The target was a pentapeptide repeat-containing protein from the Parcubacteria group: MNKKINSKNYKKRFLLSWQFKKCRLELCSFRKTKISSTKFIDCLIKETDFTDADLTDVNFRESDLEKSIFLNTNLSKAKFIGARNYLIDPNKNKITKARFSAPEALALLDFFDIIVE

The starting binder was a nanobody (VHH): QVKLQQSGGGLVQPGGSLRLSCAASESISSINVMGWYRQAPGNQRELVATITSRGNILYADSVKGRFTISRDNAKNTVYLQMNNLEPGDTAVYYCNLLDRISPYSLKSYWGQGTQVTVSS

Residues were numbered sequentially along each chain, without an antibody numbering scheme. Nothing was measured experimentally; all structures and binding effects were computed.

The site combined a helical stretch of the target, roughly Pro103 to Phe111, with loops around Lys67, Asn85 and Val116. The binder's CDR1 and CDR2 met hydrophobic target residues Leu106 and Ala107 and the acidic Asp110 and Asp113. CDR3 lay against target Lys67, Ile69, Asn85 and Leu87, making several backbone hydrogen bonds. Each trial made substitutions in the incumbent, the best binder design up to that point.

## Trial 1: position 31

The trial put glutamate in place of Ile31, a CDR1 residue that rested against target Asp110. The predicted effect on binding, judged against the incumbent, was a reduction. No reliable pose emerged. A carboxylate beside the target's aspartate probably brought repulsion.

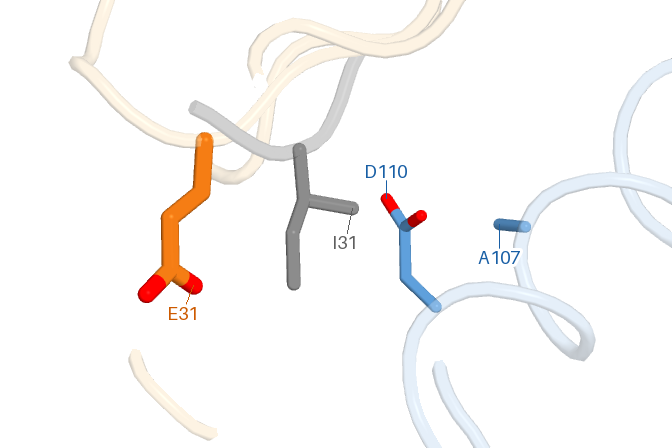
Glutamate in place of Ile31 near target Ala107 and Asp110, with the old side chain gray, the new one orange and target residues blue. Only one of the repeated predictions is pictured each time, with dashes for its possible hydrogen bonds; the text follows the consensus of the predictions, so the two can differ.

## Trial 2: positions 103 and 104

CDR3 received aspartate in place of Pro103 and threonine in place of Tyr104. The proline grazed target Leu87; the tyrosine lay against target Ile69 and shared a backbone hydrogen bond with Leu87. Swapped into the incumbent, the pair was predicted to impair binding. The variant could not be placed confidently. Losing either proline's rigidity or the aromatic surface may have unsettled the loop.

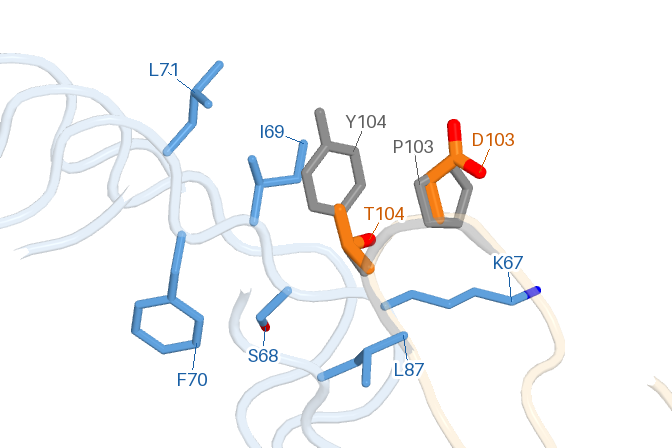
Aspartate in place of Pro103 and threonine in place of Tyr104, near target Ile69 and Leu87.

## Trial 3: position 56

Aspartate went in place of Asn56, which contacted target Val116 from CDR2 and hydrogen-bonded to its backbone. The computed effect on binding was strongly negative, with no dependable pose. Aspartate has nearly the same shape but lacks the amide hydrogen-bond donor, so a lost bond and an added charge were likely causes.

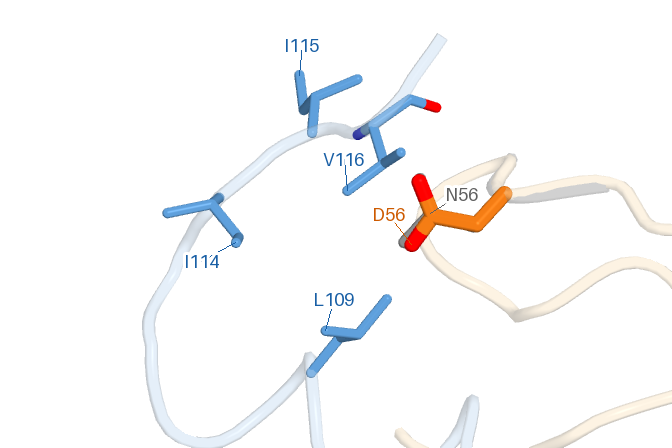
Aspartate in place of Asn56, overlaid on the earlier pose near target Ile114 and Val116.

## Trial 4: position 104

Isoleucine was tried in place of Tyr104, whose contacts were target Ile69 and the Leu87 backbone. Against the incumbent, the modelled effect was reduced binding. The new contacts were uncertain, but hydrophobicity alone apparently could not stand in for tyrosine.

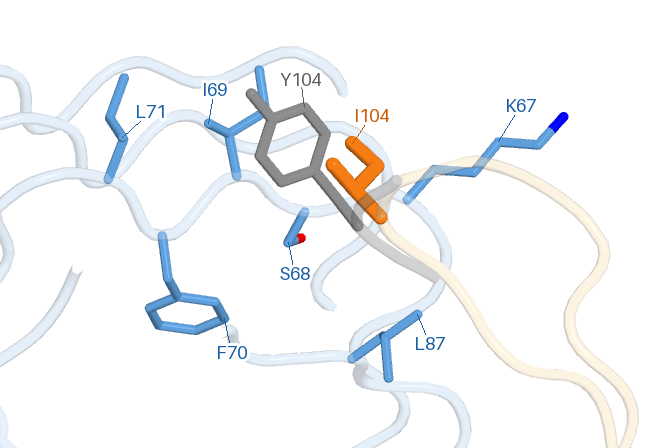
Isoleucine in place of Tyr104, near target Ile69, Phe70 and Leu87.

## Trial 5: positions 98 and 107

The substitutions were isoleucine in place of Leu98, which sat against target Pro103 and Glu104, and arginine in place of Lys107, which skimmed target Glu66 and Asn85. Together they severely impaired predicted binding and left no trustworthy pose. Isoleucine's branching near the backbone may have fitted poorly against the helix, although neither substitution was tested alone.

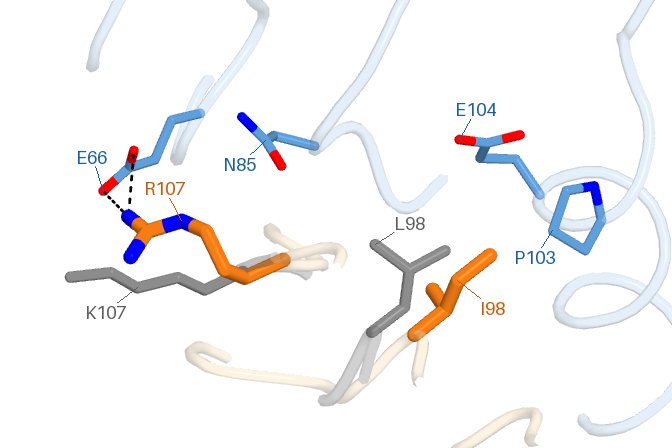
Isoleucine in place of Leu98 and arginine in place of Lys107, near target Glu66, Asn85, Pro103 and Glu104.

## Trial 6: positions 54 and 104

Glycine went in place of Arg54, which lay against target Asp110 and Asp113 and formed salt bridges with both, and phenylalanine in place of Tyr104, beside target Ile69. The predicted effect on binding was negative. Without a reliable pose, lost packing at 54, added backbone flexibility and the missing tyrosine hydroxyl all remained possible reasons.

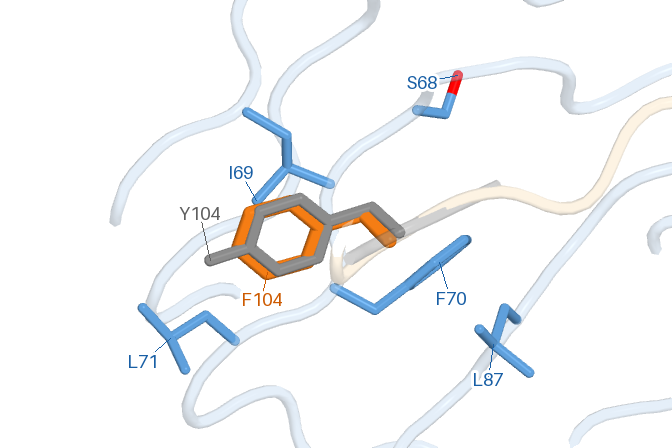
Phenylalanine in place of Tyr104, near target Ile69 and Leu87.

## Trial 7: positions 54 and 106

The binder took lysine in place of Arg54, the partner of target Asp110 and Asp113, and isoleucine in place of Leu106, which contacted target Asn85 and Leu87. Relative to the incumbent, the computed result was weaker binding. The pose was unresolved. Since charge and hydrophobicity were preserved, side-chain shape probably mattered at one or both positions.

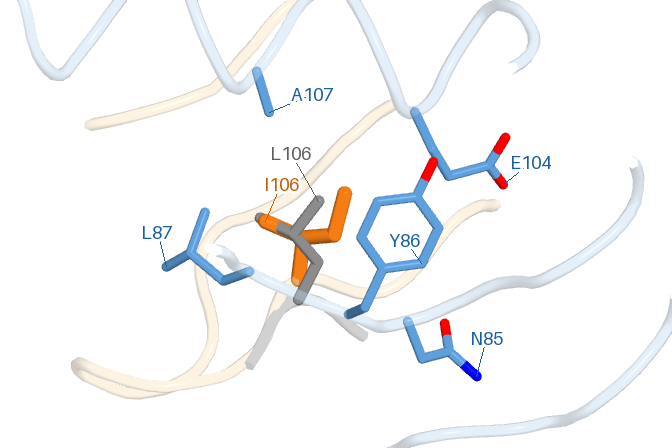
Isoleucine in place of binder Leu106, near target Asn85, Tyr86 and Leu87.

## Trial 8: positions 58 and 100

Valine went in place of Leu58, which only brushed target Ala102 and Leu106, and aspartate in place of Arg100, which leaned on target Leu87. Introduced into the incumbent, they were predicted to impair binding greatly. No convincing pose was found. A short carboxylate would plausibly cover leucine less well than arginine's long chain, though the valine may also have contributed.

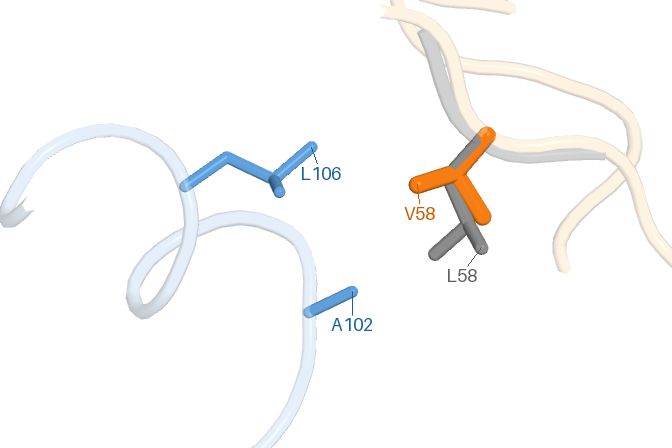
Valine in place of Leu58, overlaid on the earlier pose near target Ala102 and Leu106.

## Trial 9: positions 100 and 102

CDR3 took proline in place of Arg100 and threonine in place of Ser102. Both old residues met target Leu87, the serine only faintly. The modelled effect on binding was negative, and the contacts could not be established. Proline may have removed useful packing or constrained the loop awkwardly.

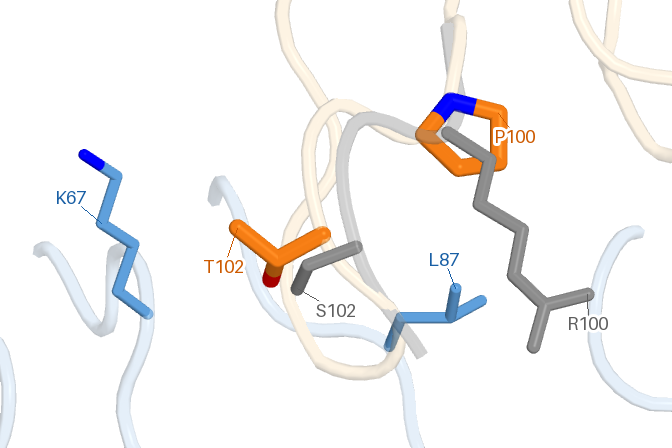
Proline in place of Arg100 and threonine in place of Ser102, near target Lys67 and Leu87.

## Trial 10: position 50

Isoleucine went in place of Thr50, a CDR2 residue that scarcely reached target Pro103 and Leu106. The predicted effect on binding, judged against the incumbent, was an improvement. Ile50 packed against both residues, and binder Asn56 gained contact with target Leu109. The larger, nonpolar side chain probably filled space over this hydrophobic patch. The variant became the incumbent.

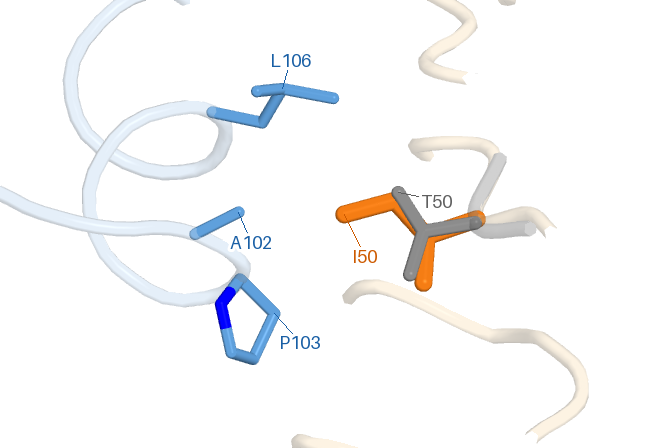
Isoleucine in place of Thr50, near target Ala102, Pro103 and Leu106.

## Trial 11: positions 104 and 106

The binder received tryptophan in place of Tyr104, beside target Ile69, and lysine in place of Leu106, which covered target Asn85, Tyr86 and Leu87. Swapped in together, they sharply impaired computed binding. No credible pose remained. The larger ring may have crowded the target loop, or lysine may have buried a charge where a nonpolar group belonged.

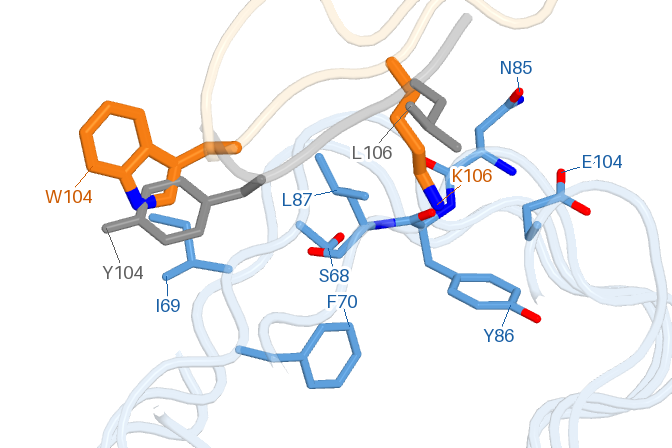
Tryptophan in place of Tyr104 and lysine in place of Leu106, overlaid on the earlier pose near target Ile69, Asn85 and Leu87.

## Trial 12: positions 30 and 104

Phenylalanine went in place of Ser30, at the fringe of target Asp110, and leucine in place of Tyr104, against target Ile69. The predicted effect on binding was strongly negative, and the placement was unreliable. Losing the tyrosine again was a plausible cause, perhaps compounded by added bulk in CDR1.

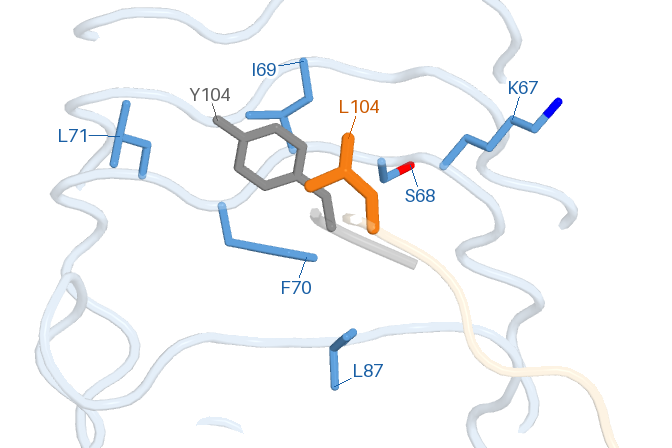
Leucine in place of Tyr104, near target Ile69 and Leu87.

## Trial 13: positions 52 and 107

The trial put serine in place of Thr52, which pressed on target Leu106, and arginine in place of Lys107, which lightly touched target Glu66 and Asn85. Against the incumbent, the computed effect was improved binding.

Arg107 formed a salt bridge with target Glu66, despite lying near the positive target Lys67. Ser52 made only slight contacts, but binder Val33 now reached target Leu106 and binder Ser53 hydrogen-bonded to target Asp110. Arginine's reach, a resettling of CDR2, or both could have helped. Both substitutions were carried forward with Ile50.

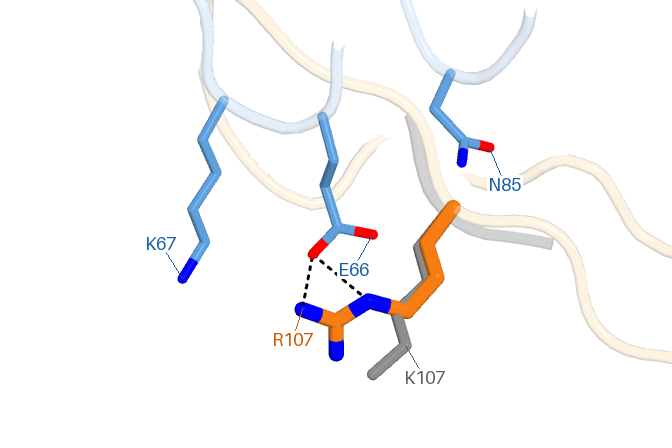
Arginine in place of Lys107, near target Glu66, Lys67 and Asn85.

## Trial 14: position 56

Arginine went in place of Asn56, which by then hydrogen-bonded to the backbone of target Ile114 and Val116. Swapped into the incumbent, it impaired predicted binding. Arg56 kept the Ile114 bond and gained a salt bridge with target Asp110, but lost the Val116 bond. Farther away, binder Leu106 lost its backbone bond and packing with target Asn85. These losses apparently outweighed the new charge pair.

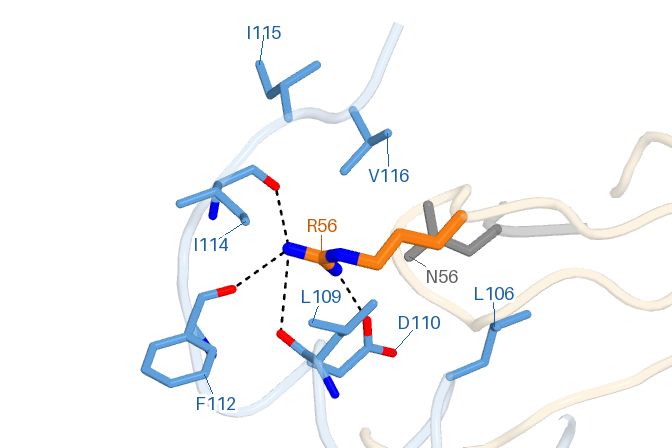
Arginine in place of Asn56, near target Leu109, Asp110, Ile114 and Val116.

## Trial 15: positions 106 and 107

The binder took glutamine in place of Leu106, which contacted target Asn85, Tyr86, Leu87 and Glu104, and lysine in place of Arg107, the partner of target Glu66. The modelled effect on binding was negative. Gln106 hydrogen-bonded to the target Tyr86 backbone but packed only against Leu87. Reduced packing, together with loss of the Asn85 backbone bond and the Glu66 salt bridge, probably explained the decline.

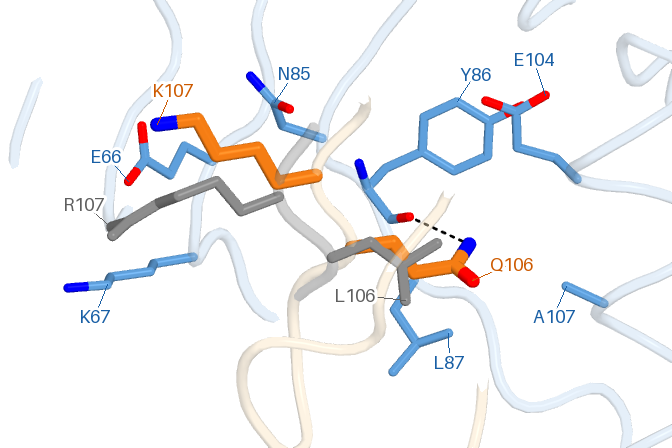
Glutamine in place of Leu106 and lysine in place of Arg107, near target Glu66, Asn85, Tyr86 and Leu87.

## Trial 16: positions 98 and 102

Alanine went in place of Leu98, against target Pro103 and Glu104, and leucine in place of Ser102, which grazed target Leu87. Judged against the incumbent, the predicted effect was a large reduction in binding. The complex could not be modelled confidently. Alanine may have left a gap at the helix, though crowding at 102 could not be excluded.

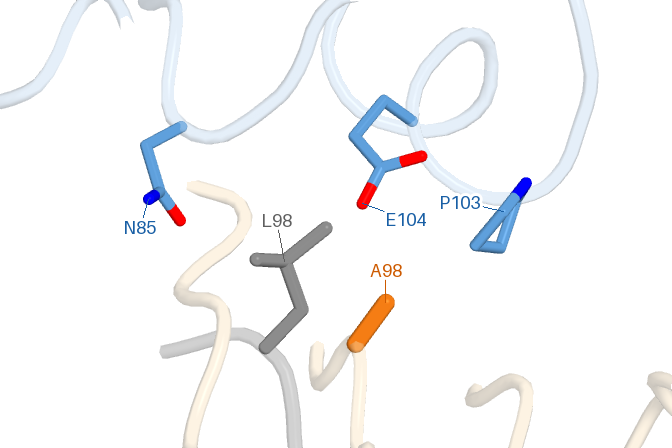
Alanine in place of Leu98, near target Asn85, Pro103 and Glu104.

## Trial 17: positions 33 and 107

The substitutions were aspartate in place of Val33, which covered target Pro103, Leu106 and Ala107, and isoleucine in place of Arg107, paired with target Glu66. They severely impaired computed binding, leaving no dependable pose. A charge on the hydrophobic patch and removal of the salt bridge were both likely costs.

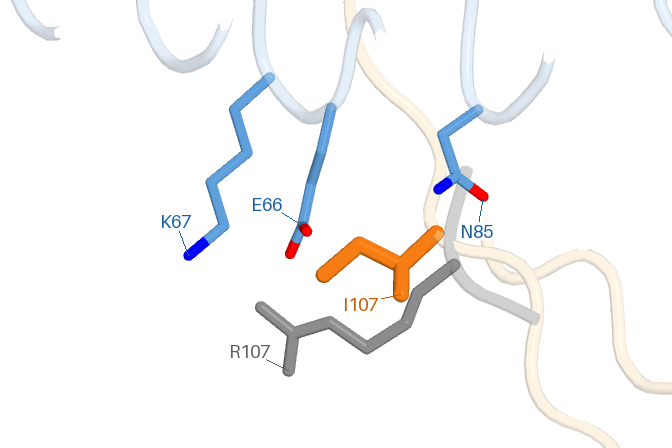
Isoleucine in place of Arg107, near target Glu66, Lys67 and Asn85.

## Trial 18: positions 50 and 107

Threonine returned in place of Ile50, which lay on target Ala102, Pro103 and Leu106, and lysine in place of Arg107, which bridged to target Glu66. The predicted effect on binding was negative. Thr50 only skimmed its patch, the salt bridge disappeared, and binder Ile101 lost contact with target Glu66. Losses at either site could have been responsible.

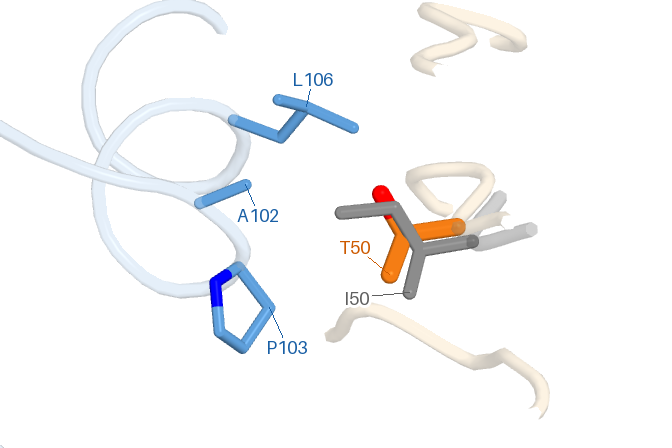
Threonine in place of Ile50, near target Ala102, Pro103 and Leu106.

## Trial 19: positions 54 and 102

Leucine went in place of Arg54, which formed salt bridges with target Asp110 and Asp113, and threonine in place of Ser102, which hardly met target Leu87. Against the incumbent, the predicted effect was improved binding.

Leu54 still lay against both aspartates, without the salt bridges, and Thr102 packed against target Lys67. Binder Val33 lost contact with target Pro103. The contacts did not fully explain the gain; perhaps the salt bridges had barely repaid the cost of shedding water, while threonine added packing. Both substitutions were kept, with their contributions unseparated.

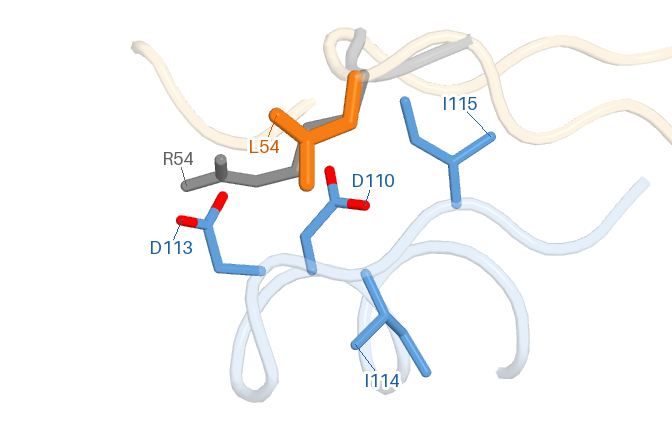
Leucine in place of Arg54, near target Asp110 and Asp113.

## The final design

The last incumbent was the best design overall: QVKLQQSGGGLVQPGGSLRLSCAASESISSINVMGWYRQAPGNQRELVAIISSLGNILYADSVKGRFTISRDNAKNTVYLQMNNLEPGDTAVYYCNLLDRITPYSLRSYWGQGTQVTVSS

It carried Ile50, Ser52, Leu54, Thr102 and Arg107. Its predicted binding was far better than that of the starting design, with moderate confidence in the modelled interface.

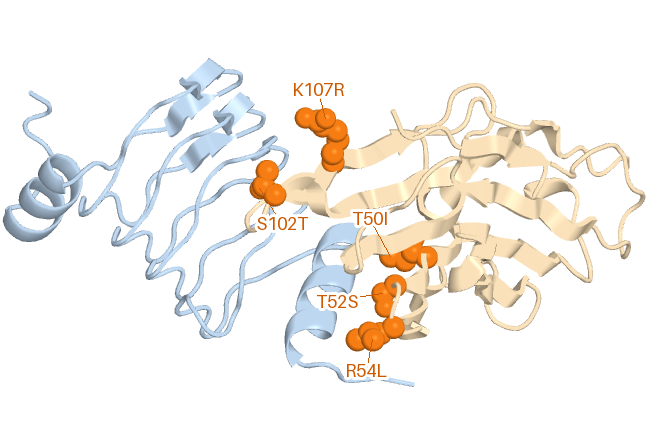
The final complex, with the target pale blue, the binder pale orange and side chains that differ from the start as orange spheres.

## What the predictions favored

Over the target's helical patch, the predictions favored nonpolar binder side chains: Val33, Leu98 and Ile50, the only improvement isolated by a single substitution. Near target Asp110 they favored a CDR2 with small hydrogen-bonding serines at 52 and 53, and accepted uncharged leucine at 54. Binder Asn56, a compact amide bonded to the target backbone, fared better than either charged replacement.

Along the target's loops, the favored CDR3 kept Arg100, Ile101, Tyr104, Ser105 and Leu106 for packing and backbone hydrogen bonds, and added Thr102 against target Lys67 and Arg107 opposite target Glu66. Much of this evidence came from paired substitutions, and binder positions 53, 101 and 105 were never varied.

The predictions argued against replacing binder Tyr104, Leu98 or Leu106, even with similar residues, against adding acidic side chains at the interface, and against trading backbone hydrogen bonds for a salt bridge.